Mutations in a nanobody designed against a mycobacterial DUF4352 protein

The starting design was a nanobody of 115 residues, modeled against the strands and adjoining loops of a DUF4352 domain-containing protein from Mycobacteriaceae. All structures and effects on binding described here were predicted by computer, and none was measured in a laboratory.

Target sequence: MSERSSISSVISAARMATTGDPVDDGSLRFVVTSVGKANMQSDPQPAGVYFIADVNVTNMGKEPRSFDVQNQKLINAAGRKYAAMSADVVAAKLETKTVVVKPGEVIEVAMRFDVPREPKVTEIELHESPTSAGAKVRL

Starting design: QVQLQESGGGLVQPGGSLRLSCAASGSDISNYHVGWYRQPPGKQREWVATITVRGFTYYADSVKGRFAISRDNAKNTVYLQMNDLKPEDTAVYYCNANNVDDDSWGQGTQVTVSS

Residues were numbered sequentially along each chain, without an antibody numbering scheme. The binder's CDR1 and CDR3 lay along the target strand containing V35, G36 and K37, while framework residues Y37 and W47 met the target loop around N39. CDR2 reached from a polar patch on the target (T33, D54, N56 and E108) to a more hydrophobic one around V89, V90 and A110.

The first trial combined F56Y and Y58K in CDR2. Binder F56 had rested on target D88, V89, V90 and A110, while Y58 lay against target M40 and hydrogen-bonded to D88. The resulting binder was predicted to hold the target more loosely than the starting design. No reliable pose emerged, so either the added hydroxyl or the lost ring could have been responsible.

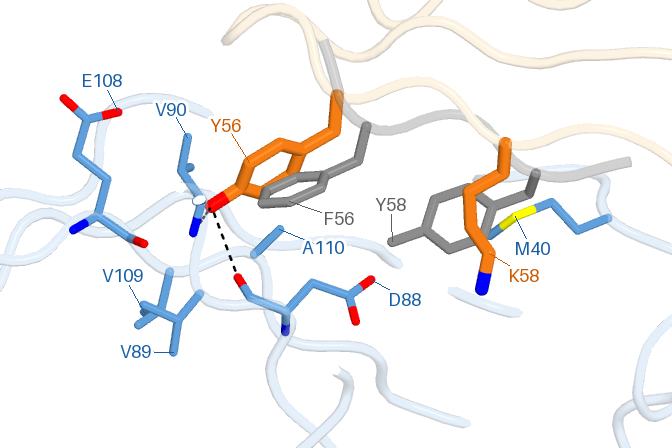
F56Y and Y58K near target M40, D88 and V90, with old side chains in gray, new ones in orange and target residues in blue. Dashes in these pictures mark polar contacts in a single prediction; the description keeps to bonds found in a majority of the models.

The second trial paired F56Y, on the same hydrophobic patch, with N98Y in CDR3, where asparagine had hydrogen-bonded to the backbone of target K37. This variant probably bound less strongly, according to the model, and its placement was uncertain. Both mutations added bulk at existing contacts, but their effects could not be separated.

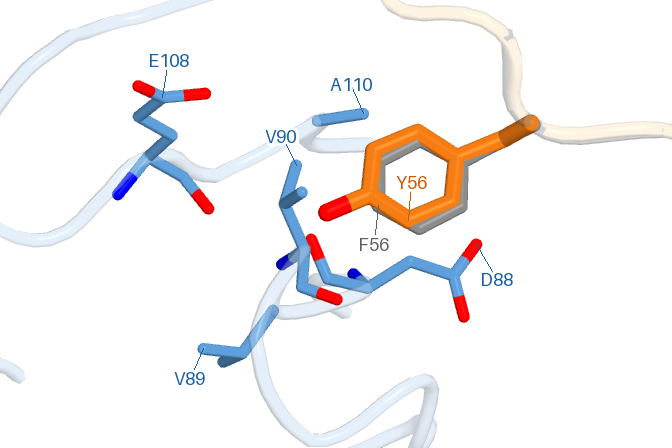
F56Y beside target D88, V89, V90 and A110, with the variant laid onto the earlier design's pose.

The third trial introduced H33R and V53H. Binder H33 had touched target G36 and I52, hydrogen-bonding to the latter's backbone, and V53 had touched target S34. Together the mutations were predicted to disfavor binding. No trustworthy pose was obtained, although larger side chains so close to the target strands may have been hard to accommodate.

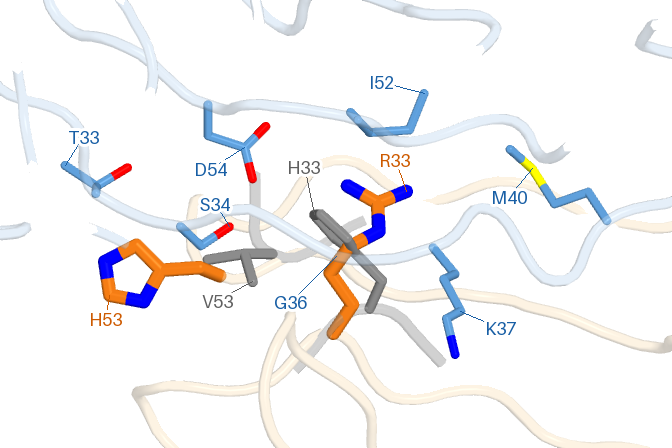
H33R and V53H near target S34, G36 and I52.

The fourth trial made Y58N alone, replacing the tyrosine that bridged target M40 and D88. When it was modeled, the complex was destabilized and had no well-defined arrangement. Asparagine can form hydrogen bonds, but it probably lacked the reach and flat surface to engage both residues.

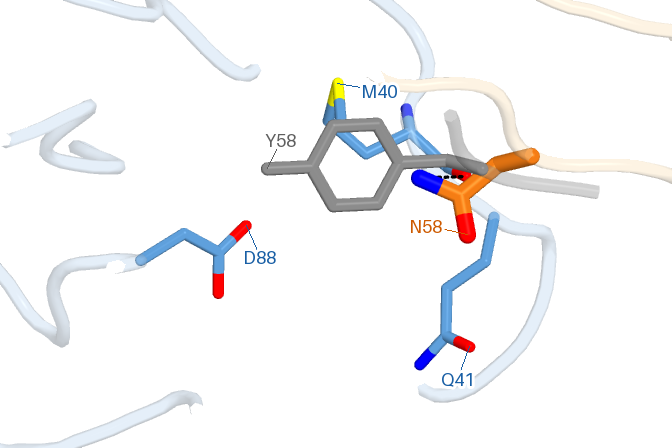
Y58N beside target M40, Q41 and D88.

The fifth trial replaced the same tyrosine with leucine, Y58L. The result was a looser predicted binder than the starting design, again without a dependable pose. Leucine could suit a methionine neighbor but offers no hydrogen bond to target D88. With the asparagine result, this suggested that the site favored a ring and a hydroxyl together.

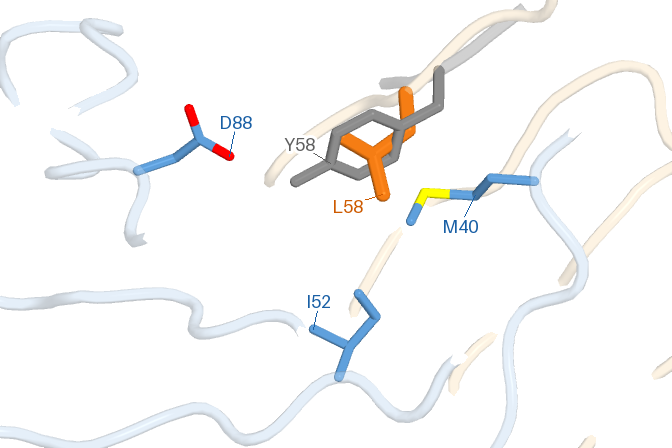
Y58L beside target M40, I52 and D88.

The sixth trial, D103S, removed a CDR3 aspartate that formed a salt bridge with target K37. The variant was expected to bind about as strongly as the starting design, which was retained. Serine made no lasting contact and binder N98 lost its hydrogen bond to the K37 backbone, while binder R54 gained a backbone hydrogen bond to target D54. The salt bridge appeared dispensable, perhaps because water competes well for such charged pairs.

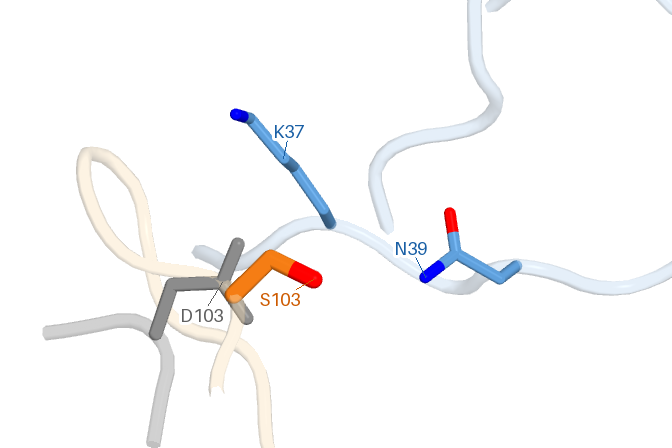
D103S near target K37 and N39.

The seventh trial combined H33D with R54Q. Binder H33 had lain against target G36 and I52, while R54 hydrogen-bonded to target T33 and N56 and formed a salt bridge with E108. The pair was computed to disfavor binding, and the binder could not be placed with confidence. Both mutations made it more negative near acidic target residues, a possible cause that this trial could not test.

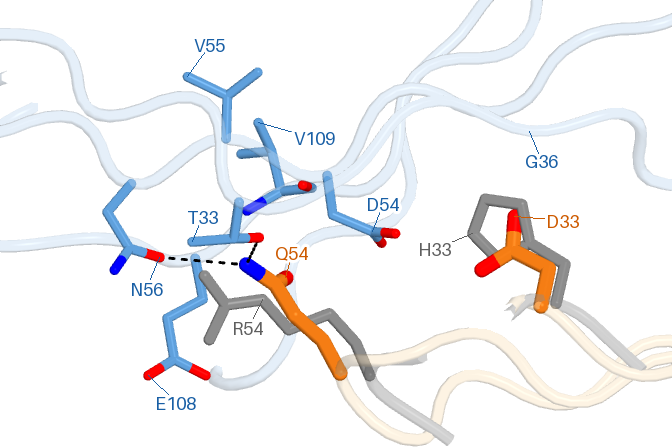
H33D and R54Q near target T33, G36, D54, N56 and E108.

The eighth trial made R54A and N98D, removing the arginine from the polar patch and charging the residue beside target K37. In the model, the complex was greatly stabilized, and this variant became the best design so far. Binder D98 kept the hydrogen bond to the K37 backbone, added a salt bridge with its side chain and touched target G36. Binder A54 gave up the arginine's side-chain bonds, but T52 and the backbones of V53 and A54 now hydrogen-bonded to target D54. Removing the long side chain may have let CDR2 settle around that aspartate, although neither mutation was tested alone.

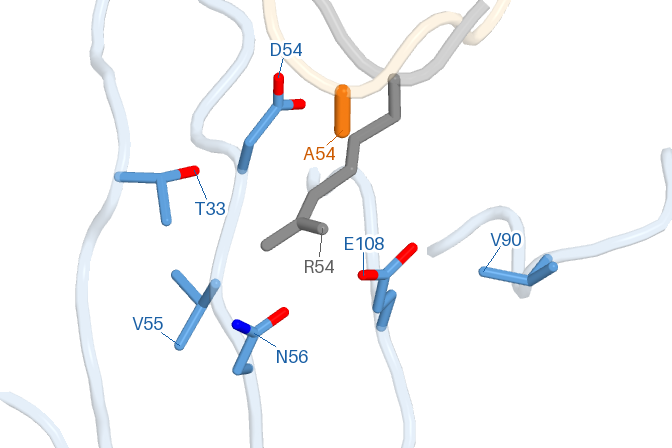
R54A among target T33, D54, N56 and E108.

The ninth trial added A54Y and D103W to this new design, replacing the alanine against target D54 and the aspartate paired with target K37. The resulting binder was predicted to be far looser than the best design so far, and no convincing pose was found. Since serine had been tolerated at binder position 103, crowding by one or both aromatic rings seemed likelier than the lost charge as a cause.

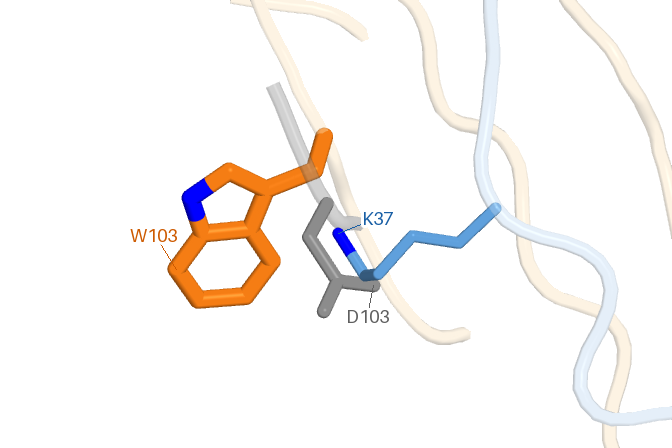
D103W beside target K37, with the variant laid onto the earlier design's pose.

The tenth trial combined A54Q, again next to target D54, with D101L in CDR3, where the aspartate had formed a salt bridge with target K120. The variant was predicted to bind more strongly, and both mutations were carried forward. Binder Q54 kept the backbone hydrogen bond to target D54 and recovered the arginine's bonds to T33 and N56. Binder L101 rested on target L139, and Y58 gained contact with target I52. Either the polar bonds or the hydrophobic contact could have helped. Glutamine's presence here also suggested that H33D had been the liability in the seventh trial, though the backgrounds differed.

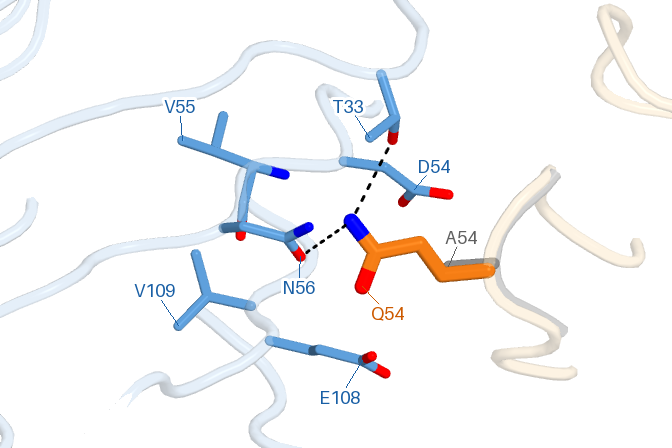
A54Q among target T33, D54, N56 and E108.

The eleventh trial, V53G, removed a side chain that touched target S34, at a position whose backbone hydrogen-bonded to target D54. This mutation was predicted to favor binding and was kept. The S34 contact disappeared, the backbone bond remained, and binder H33 gained contact with target V35. Glycine's small size and flexibility probably let the loop fit more comfortably against the strands.

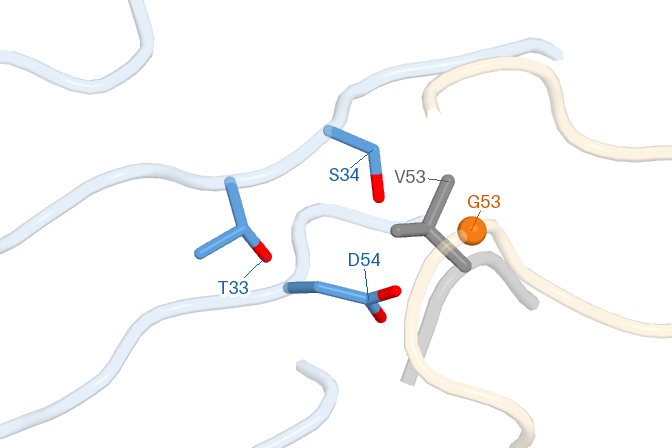
V53G beside target T33, S34 and D54.

The twelfth trial, D98N, restored the original asparagine in place of the aspartate paired with target K37. When it was modeled, the complex was essentially unaffected, and D98 was retained. Asparagine lost the salt bridge but preserved the bond to the K37 backbone and the contact with target G36, while binder V100 gained contact with target L139. The charge therefore seemed to matter little, which pointed indirectly to R54A as the main contributor in the eighth trial.

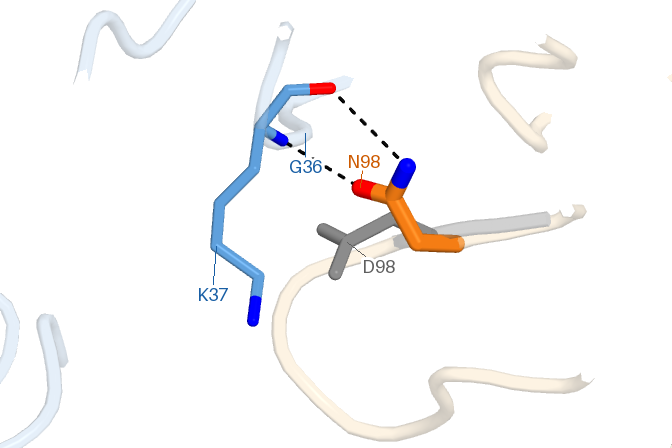
D98N beside target G36 and K37.

The thirteenth trial paired N31S with G53T. Binder N31, in CDR1, had only grazed target T33 and S34, and G53 had bonded to target D54 through its backbone. The result was a far looser predicted binder than the best design so far. Serine made no persistent contact, and binder Q54 no longer rested on target T33, but threonine added hydrogen bonds to target S34 and D54. These contacts did not explain so large a loss. A branched side chain may have strained the loop, although N31S could also have contributed.

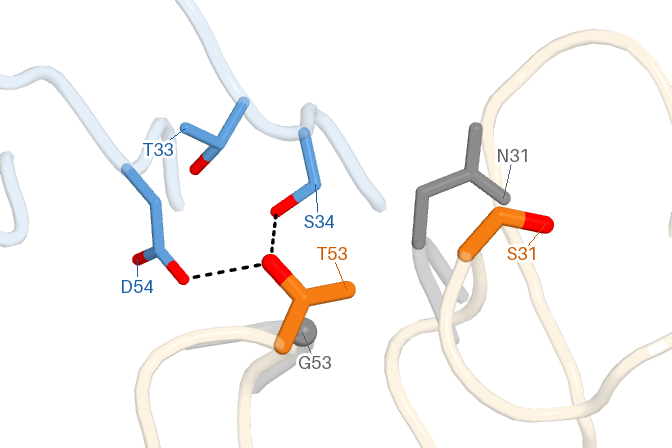
G53T and N31S near target T33, S34 and D54.

The fourteenth trial made G53N and D103E, altering the glycine beside target D54 and lengthening the acidic partner of target K37. This variant probably bound less strongly, as modeled. Binder N53 hydrogen-bonded to target T33 and touched S34, but E103 hardly reached K37, and Y58 lost contact with target I52. Given the earlier tolerance of D103S, the added side chain at binder position 53 was the likelier cause.

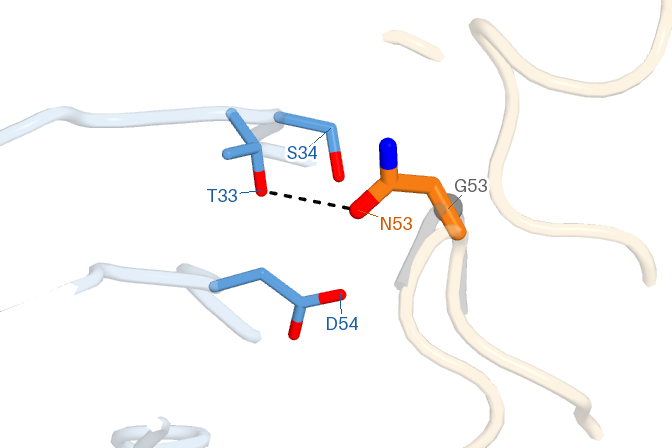
G53N beside target T33, S34 and D54.

The fifteenth trial, T52H, replaced a binder threonine that lay on target I52 and hydrogen-bonded to target D54. The mutation was predicted to disfavor binding strongly. Histidine kept both interactions, and binder H33 and V100 gained hydrogen bonds to target D54 and V35, respectively. However, binder Q54 lost its backbone bond to target D54, and Y58 lost contact with target I52. The larger ring may have displaced CDR2 from its close fit.

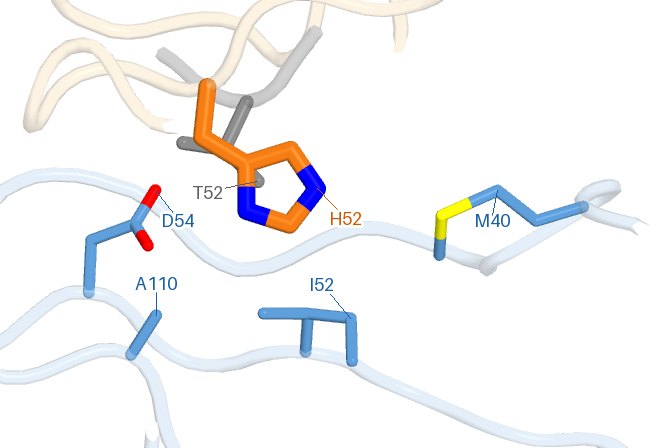
T52H among target M40, I52, D54 and A110.

The best design overall came from the eleventh trial and differed from the start by V53G, R54Q, N98D and D101L. Its interface was modeled with confidence, and its predicted binding was far stronger, although L101 was not among its final contacts.

Final design: QVQLQESGGGLVQPGGSLRLSCAASGSDISNYHVGWYRQPPGKQREWVATITGQGFTYYADSVKGRFAISRDNAKNTVYLQMNDLKPEDTAVYYCNADNVLDDSWGQGTQVTVSS

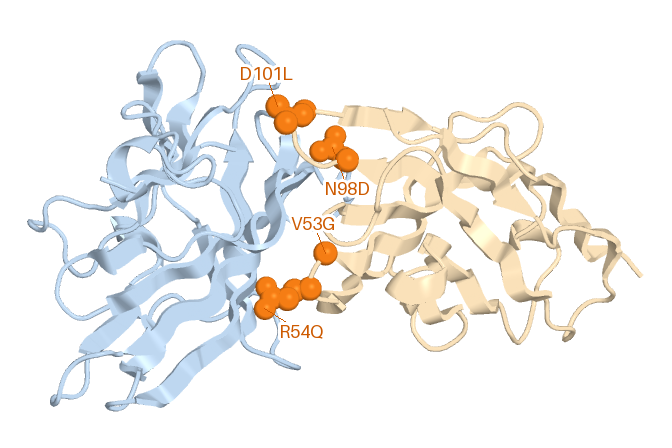
The final complex, with the target in pale blue, the binder in pale orange and the side chains that differ from the start as orange spheres.

The predictions favored a compact CDR2 gathered around target D54, with threonine at binder position 52, glycine at 53, and glutamine or alanine at 54. They also favored tyrosine at binder position 58, spanning target M40, I52 and D88. Binder F56 on the hydrophobic patch and H33 against target G36 and I52 appeared worth keeping, though neither was changed alone. Binder Y37 and W47 on the target's N39 loop, and V100 against target V35, persisted but went untested. At binder position 98, either aspartate or asparagine could engage the backbone of target K37, and neither salt bridge to that lysine seemed essential by itself. The changes to avoid were loss of the tyrosine at binder position 58 and added bulk at 52 or 53, even when the larger residue offered new hydrogen bonds.